Interviewer: How does an antibody grip a surface where greasy side chains lie among charges and exposed backbone? Covering the former pays, but burying polar groups without partners costs energy. Our target is a DUF6950 domain-containing protein from Roseovarius.

Target: MTDRALLLRQFLDARRTATFRPGLLDCALFAADWIAELTGVDPAASWRGKYRSLEEGRDLLAADGFASPAEVLTSILVKNAGWMQAQTGDVAVLIEADEEAMGIVGGGHIHVLRPMRGLGAVPLDRAIRIYRP

Starting antibody Fv: VH: EVQLVQSGAEVKKPGSSVKVSCKASGYNFDFHSIHWVRQAPGQGLEWIGEIAPLVDRAKYNQKFKDRATLTVDKSTSTAYMELSSLRSEDTAVYYCAREIVRGGSPALGVWGQGTLVTVSS VL: DIQMTQSPSSVSASVGDRVTITCKASQSIYNYLAWYQQKPGKSPKLLIYKVGNLESGVPSRFSDSGSGTDFTLTISSLQPEDFATYFCQQTYSSPWTFGGGTKVEIK

A model of the two together, with the target as the first chain:
């Protein structure tokens, strides 16, 4: 899908130097921004701007009945299998350093926004579950 | 308590269409996908498709993609399934169901009571 | 599509019997399997999801096991309310296909 791939390139380019800031731009909000780009709907609207640490963010999700950002995506997006069925623009959940991370599939990789390193890429086979916006 | 209440039974002629409704209550409708599954008399269960209300996206079993349309009305917390070009083999009970959120699996934790659709000349 | 083959198609059993139902996937679904119970004229009811996860309110006599392609539902001591039809469903890859069902009947 050339339109999806072009949109993703533009989306990533705009965030090449972005700073990780819980509640403003983090790995979950990175994925939420992309979903909003494709659908016109912000899945994180109820929580965006309301936390200043990832722990506080998880507490807000728990208050609304969600154990993780991945549970929100499971609840609001149609699901696919693991990485072997991934397509450019899919949202992926993976484990990094024993914690959930969220990223966007593109170019045979998952693009992930990280606290210290900023925007990076990891192999596609790291994806546990795929969600198609 | 979470409930899904479906519209009543319908009798249809071949070639017509049917639209079954599924009214949800007891939870935030926008944040949980609704699935549609049918069961022909004395037969097993067949997945038709799913719809995610918040993003208004549907995914279909390819068997039905040319005839089935899934929609939602978020203001009334109601999901709809329309099946067109009906045939006698479409005679079945049609269920709506809400997926669970635990474990990242689309298992179906809450089911509507079912809607019998009978297609006969 | 992933095919789910369920066996046996029916079983006659007495109260107190141990009942075992098998489900086989046409390709690996890892542990992404769910089991449902359905009584005549009623909607299916979720029993177990993602192998080993018992839904709230489901009696502990229900258990399942397996991974990859071969899965088993076990009812350790059949009760009168357990006479029903049971379905497996793979929850790994869309379309979310079901097994053909196993009817558990009174002997």
């Amino acid at each position: 899908m050339t339109d999806r791939a072009l949109l993703l390139r533009q989306f990533l380019d705009a965030r090449r130097t972005a700073t990780f800031r819980p509640g403003l731009l983090d790995c979950a909000l990175f994925a939420a921004d992309w979903i909003a780009e494709l659908t016109g709907v912000d899945p994180a609207a109820s929580w965006r701007g309301k936390y200043r640490s990832l722990e506080e963010g998880r507490d807000l999700l728990a208050a609304d009945g969600f154990a993780s950002p991945a549970e929100v995506l499971t609840s609001i997006l149609v699901k696919n299998a693991g990485w072997m069925q991934a397509q450019t623009g899919d949202v992926a959940v993976l484990i990094e350093a024993d914690e959930e991370a969220m990223g966007i599939v593109g170019g045979g990789h998952i693009h992930v926004l990280r606290p210290m390193r900023g925007l990076g890429a990891v192999p596609l086979d790291r994806a546990i579950r795929i969600y198609r916006p | 308590e979470v409930q899904l209440v479906q519209s009543g039974a319908e009798v249809k002629k071949p070639g017509s269409s049917v639209k079954v409704s599924c009214k949800a209550s007891g939870y935030n409708f926008d944040f949980h996908s609704i699935h549609w599954v049918r069961q022909a008399p004395g037969q097993g269960l067949e997945w038709i498709g799913e719809i995610a209300p918040l993003v208004d996206r549907a995914k279909y079993n390819q068997k039905f993609k040319d005839r089935a349309t899934l929609t939602v009305d978020k203001s009334t917390s109601t999901a709809y399934m329309e099946l067109s070009s009906l045939r006698s083999e479409d005679t079945a009970v049609y269920y709506c169901a809400r997926e669970i959120v635990r474990g990242g699996s689309p298992a179906l934790g809450v089911w509507g009571q079912g809607t019998l659709v009978t297609v006969s000349s | 599509d992933i095919q789910m083959t369920q066996s046996p198609s029916s079983v006659s059993a007495s109260v107190g019997d141990r009942v075992t139902i098998t489900c086989k996937a046409s390709q690996s679904i890892y542990n992404y399997l769910a089991w449902y119970q359905q009584k005549p004229g009623k909607s299916p009811k979720l029993l177990i999801y993602k192998v080993g996860n018992l839904e709230s309110g489901v009696p502990s006599r229900f258990s399942d096991s397996g991974s990859g392609t071969d899965f088993t539902l076990t009812i350790s001591s059949l009760q009168p309310e357990d006479f029903a039809t049971y379905f497996c469903q793979q929850t790994y890859s869309s379309p979310w296909t079901f097994g053909g069902g196993t009817k558990v009947e009174i002997k």

Designer: Every structure and outcome here is a computed estimate awaiting experimental confirmation. H: and L: mark the binder's heavy and light chains, and target residues have no prefix. Numbering is sequential along each chain.

Interviewer: In CDR-H2, H:A52 rests on I76 and L77, and H:V55 on T39 and L77. Does H:A52S/H:V55F promote or disrupt association?

Designer: It is predicted to disrupt it, and no reliable pose emerges. Added polarity or bulk may suit this hydrophobic patch poorly, but the effects cannot be separated.

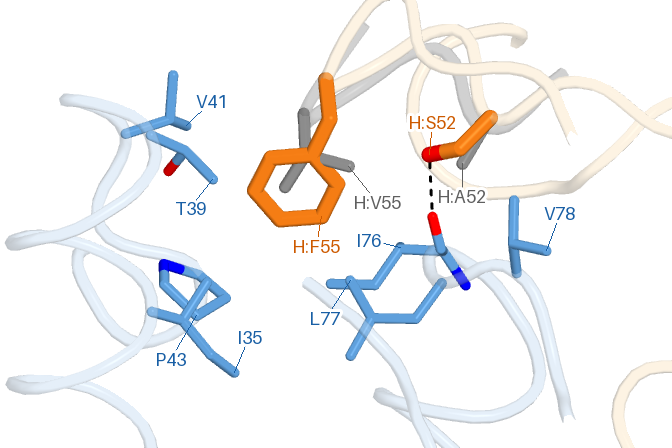
H:A52S/H:V55F near T39, I76 and L77, with old side chains gray, new ones orange and target residues blue. Throughout, dashed lines are the polar contacts of just the one model drawn; the text counts only contacts that most of the models share.

Interviewer: H:L54 lies against V41, P43 and I76, while H:R102 in CDR-H3 grazes G65 and E71. Does binding rise after H:L54E/H:R102S?

Designer: No, predicted binding falls, with the pose uncertain. A carboxylate among nonpolar residues is plausibly costly, though H:R102S may contribute.

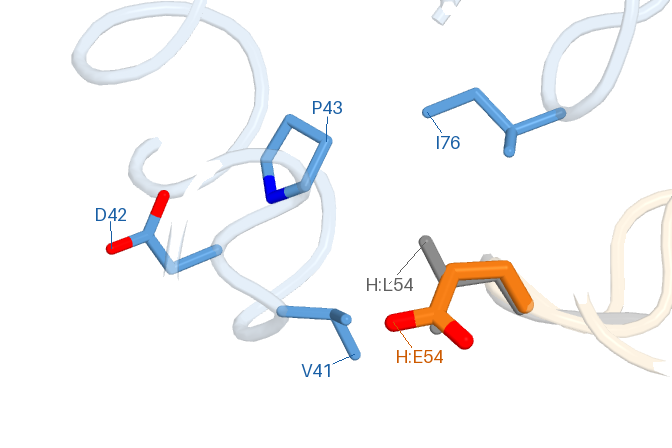
H:L54E overlaid on the earlier pose, beside V41, P43 and I76.

Interviewer: H:R57 in CDR-H2 hydrogen-bonds to the L38 backbone and leans on P133. Will H:R57L engage the target more strongly?

Designer: No, less strongly by prediction. Its placement is unresolved, but leucine's side chain cannot donate that hydrogen bond, which may matter.

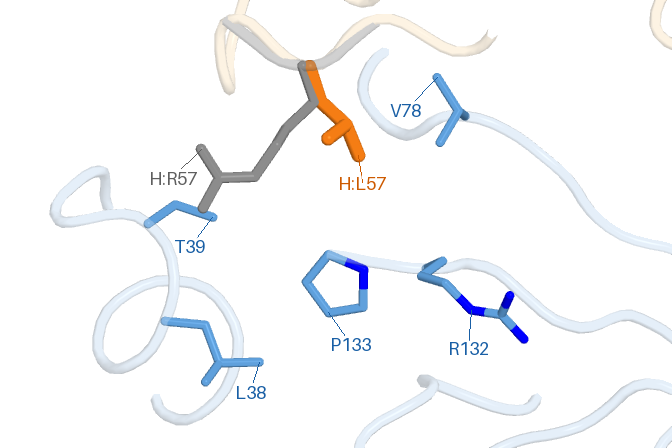
H:R57L overlaid on the earlier pose, near L38 and P133.

Interviewer: H:I100 in CDR-H3 brushes T74, and L:W96 in CDR-L3 lies against K79. How does H:I100L/L:W96Y affect association?

Designer: Modelled association is disrupted. Without a dependable structure, contacts cannot explain why. The starting design remains the running best.

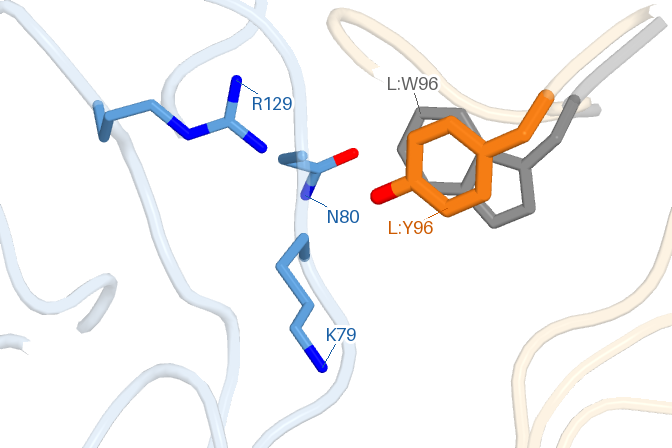
L:W96Y with K79, N80 and R129.

Interviewer: L:S94, also in CDR-L3, just reaches K79. Does binding rise after L:S94D?

Designer: Yes, predicted binding rises greatly, making this the running best. The aspartate has no stable target contact. Elsewhere, H:E50 gains a hydrogen bond to the K79 backbone, while H:F31, H:H32 and H:S33 lose backbone hydrogen bonds with S75. Longer-range attraction to K79 might help, but the contacts alone don't explain the gain.

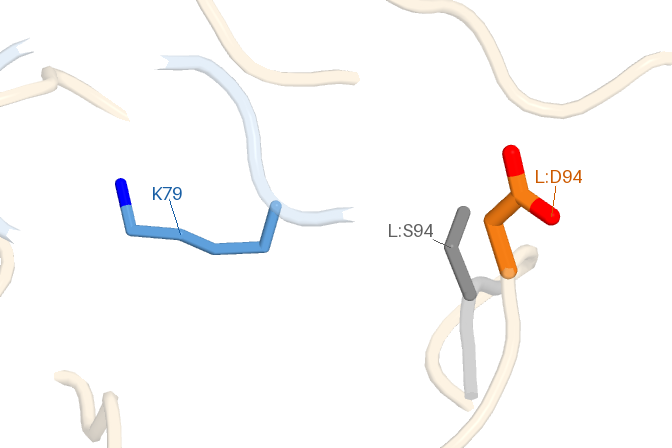
L:S94D with K79.

Interviewer: H:R57 now only skims L38, T39, V78 and P133. Will H:R57A engage the target more strongly?

Designer: No, the model has it engaging less strongly. Alanine keeps only a glancing contact with V78. Arginine's reach or charge apparently helps even when its contacts look marginal.

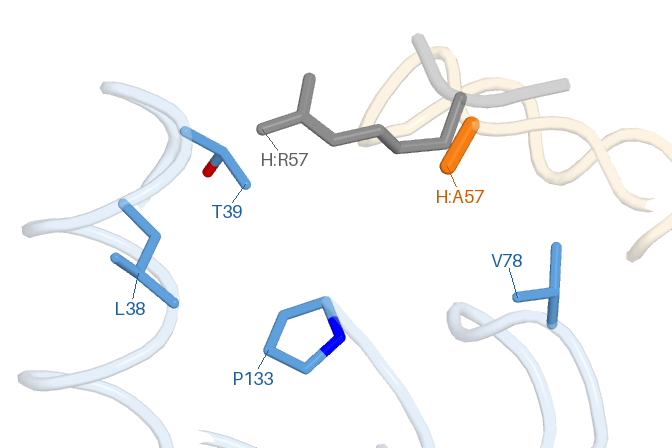
H:R57A near L38, T39, V78 and P133.

Interviewer: H:P106 in CDR-H3 sits against K79. Does H:P106N disrupt or promote association?

Designer: Computed association is disrupted, so proline stays. Asparagine still touches K79, H:R57 settles onto P133, and the H:G103 backbone bonds to E71. However, the salt bridge from H:E50 to K79 disappears. Proline's rigidity may help organize the lysine's surroundings.

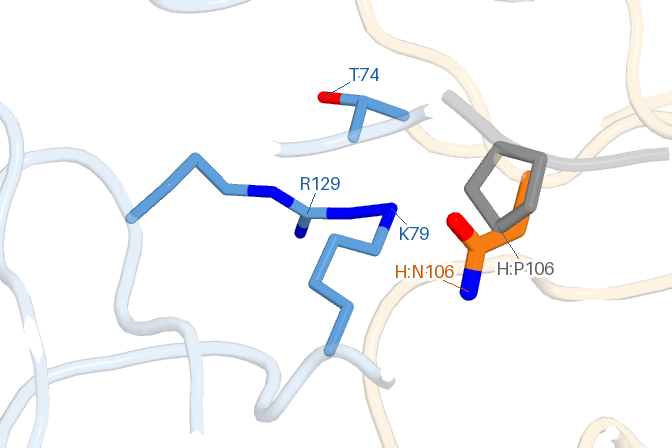
H:P106N with T74, K79 and R129.

Interviewer: H:K59 in CDR-H2 hydrogen-bonds to N80 and the K79 backbone, while L:D94 has no lasting partner. Does binding rise after H:K59L/L:D94S?

Designer: Yes, it rises in the prediction, and this becomes the running best. H:L59 presses against V78, the restored serine grazes K79 and N80, and H:R57 gains packing with P133. Only H:K59L now differs from the start, so it accounts for the gain over that design. Covering V78 probably pays more than lysine's hydrogen bonds, which compete with water.

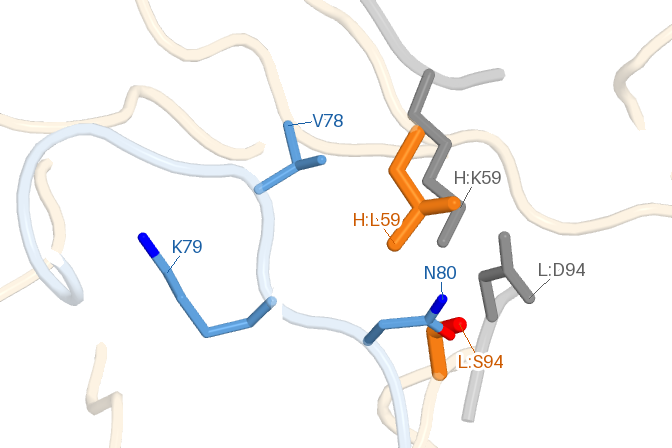
H:K59L/L:D94S beside V78, K79 and N80.

Interviewer: With H:L59 resting on V78, will H:L59Y engage the target more strongly?

Designer: No, far less strongly, according to the model. Tyrosine still meets V78, and L:S93 gains a hydrogen bond to Q85, but H:V55 loses I76. The larger ring may displace the loop, though these changes hardly explain so large a drop.

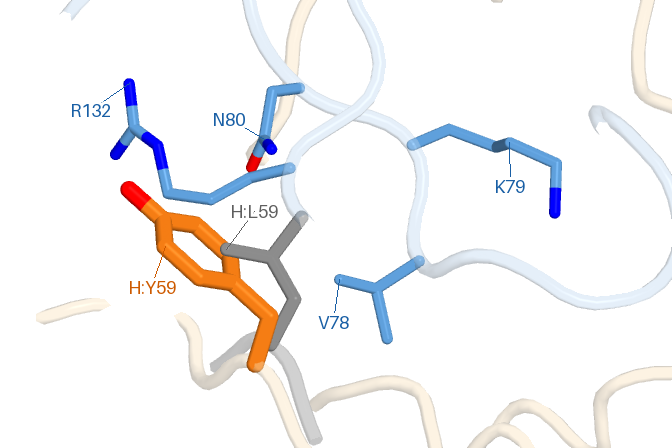
H:L59Y near V78, K79 and N80.

Interviewer: H:R57 holds the L38 backbone and P133, and H:P106 touches K79 and R129. How does H:R57W/H:P106Q affect association?

Designer: It is predicted to be severely disrupted, with no trustworthy pose. Each position has already suffered from a single substitution, so either or both could be responsible.

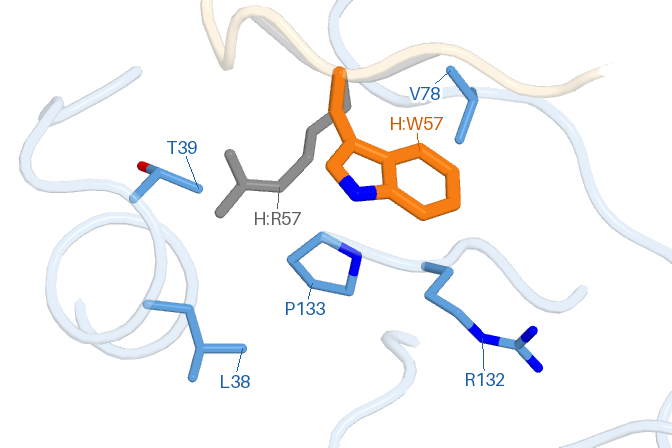
H:R57W overlaid on the earlier pose, near L38, V78 and P133.

Interviewer: H:G104 in CDR-H3 hydrogen-bonds to R129 through its backbone. Does binding rise after H:G104Y?

Designer: Yes, computed binding rises, and the tyrosine joins the running best. It nestles against A70, V93, E100 and I128 and hydrogen-bonds to E100. The H:G103 backbone gains bonds to E71 and T74, while H:V55 loses I76 and L:S93 loses A81. Tyrosine likely suits this spot by covering nonpolar surface that glycine leaves open while offering the carboxylate a partner.

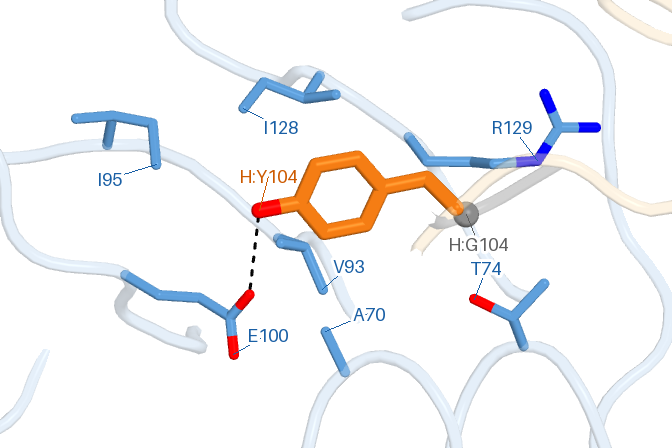
H:G104Y among A70, V93, E100 and I128.

Interviewer: H:S33 in CDR-H1 lightly contacts S75, L77 and K79. Will H:S33I engage the target more strongly?

Designer: No, it is expected to engage less strongly. Isoleucine packs against S75, I76 and L77, H:H32 regains its backbone bond with S75, and H:Y104 reaches R129. But H:E50 loses its K79 salt bridge, H:V101 loses T74, and H:G103 loses its bond to E71. The added bulk seems to disturb more valuable interactions.

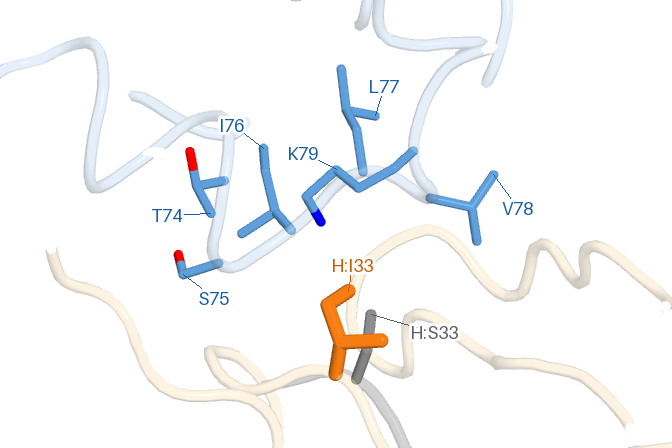
H:S33I beside S75, I76, L77 and K79.

Interviewer: H:P106 now only brushes T74 and R129. In this setting, does H:P106N promote or disrupt association?

Designer: It sharply disrupts predicted association. Asparagine contacts K79 and hydrogen-bonds to R129, H:F31 gains contacts with V72 and S75, and H:V55 trades L77 for I76. Yet H:E50 and H:E99 lose their salt bridges to K79, again suggesting that proline supports this charge pairing.

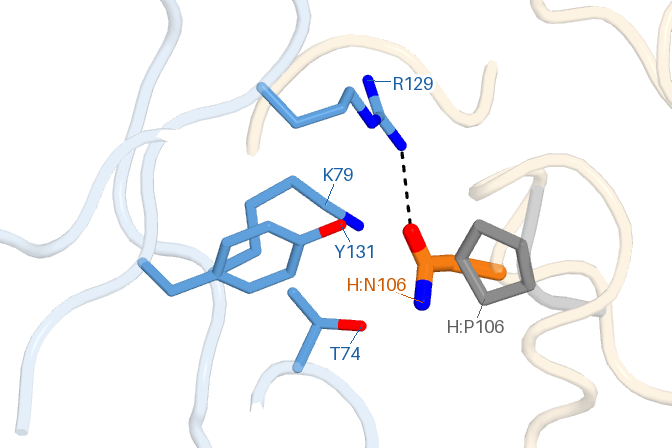
H:P106N with T74, K79, R129 and Y131.

Interviewer: H:A52 touches L77, while H:R57 rests on P133 and bonds to the L38 and P133 backbones. Does binding rise after H:A52S/H:R57L?

Designer: No, modelled binding falls steeply. Serine contacts I76 and bonds to its backbone, and H:S33 regains a backbone bond with S75. Leucine keeps the P133 packing without the hydrogen bonds. That loss fits the earlier H:R57L result, though serine may share the blame.

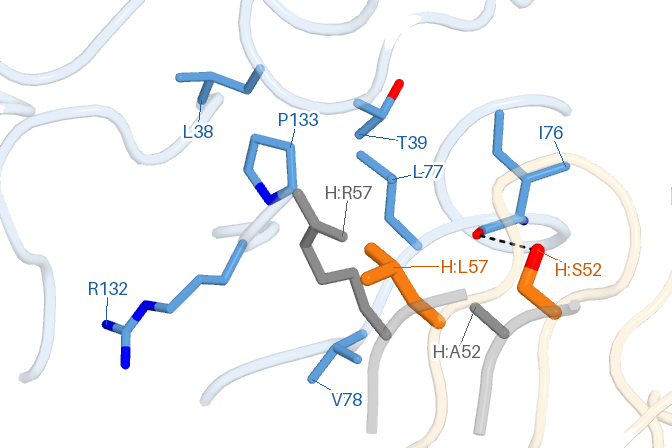
H:A52S/H:R57L near L38, I76, L77 and P133.

Interviewer: H:H32 in CDR-H1 grazes S75, and H:V101 in CDR-H3 lies along E71, T74 and S75. Will H:H32S/H:V101H engage the target more strongly?

Designer: No, less strongly in the prediction. H:S32 makes a backbone bond with S75, and H:H101 keeps valine's partners, while L:Y32 bonds to the I128 backbone. However, H:L54 loses P43, and H:G103 loses its bonds to E71 and T74. Histidine may shift CDR-H3 against that helix, but neither substitution is tested alone.

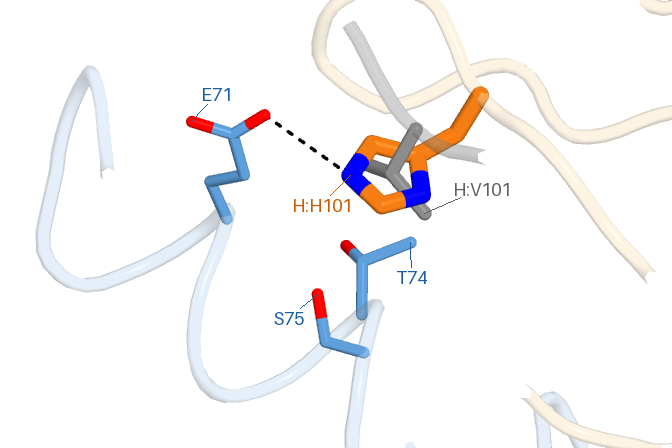
H:V101H beside E71, T74 and S75.

Interviewer: Which design comes out best overall?

Designer: The one carrying H:K59L/H:G104Y, predicted to bind far better than the start, with a confidently modelled interface.

Its sequence: VH: EVQLVQSGAEVKKPGSSVKVSCKASGYNFDFHSIHWVRQAPGQGLEWIGEIAPLVDRALYNQKFKDRATLTVDKSTSTAYMELSSLRSEDTAVYYCAREIVRGYSPALGVWGQGTLVTVSS VL: DIQMTQSPSSVSASVGDRVTITCKASQSIYNYLAWYQQKPGKSPKLLIYKVGNLESGVPSRFSDSGSGTDFTLTISSLQPEDFATYFCQQTYSSPWTFGGGTKVEIK

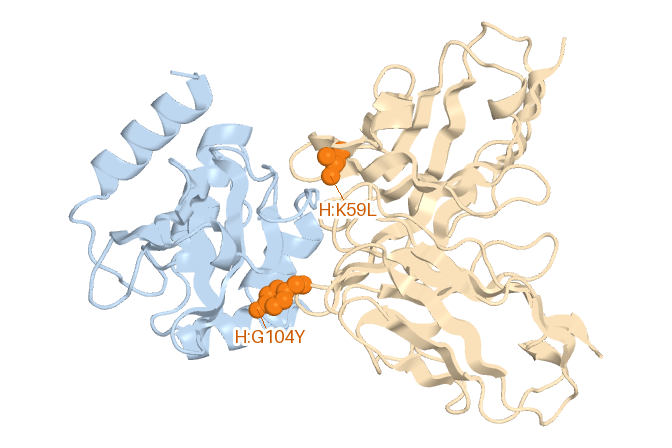
The whole final complex, with the target pale blue, the binder pale orange and the H:K59L/H:G104Y side chains as orange spheres.

Interviewer: What does this target want from a binder?

Designer: The predictions favor well-fitted hydrophobic contacts around a charge-paired K79. That means leucine at H:59 against V78, and tyrosine at H:104 reaching A70, V93, I128 and E100. H:F31, H:A52, H:L54 and H:V55 cover the nonpolar patch around I76 and L77, while H:V101 and the H:G103 backbone meet the helix at E71 and T74.

They also favor arginine at H:57, donating hydrogen bonds to the target backbone, and proline at H:106. H:E50 and H:E99 supply acidic partners for K79, beside H:W96, though their importance is inferred from contacts.

The changes to avoid are tyrosine at H:59, isoleucine at H:33, asparagine at H:106 and removal of H:R57. Less certainly, keep charge and extra bulk off the nonpolar patch. Wherever new contacts come at the expense of a K79 salt bridge, predicted binding falls.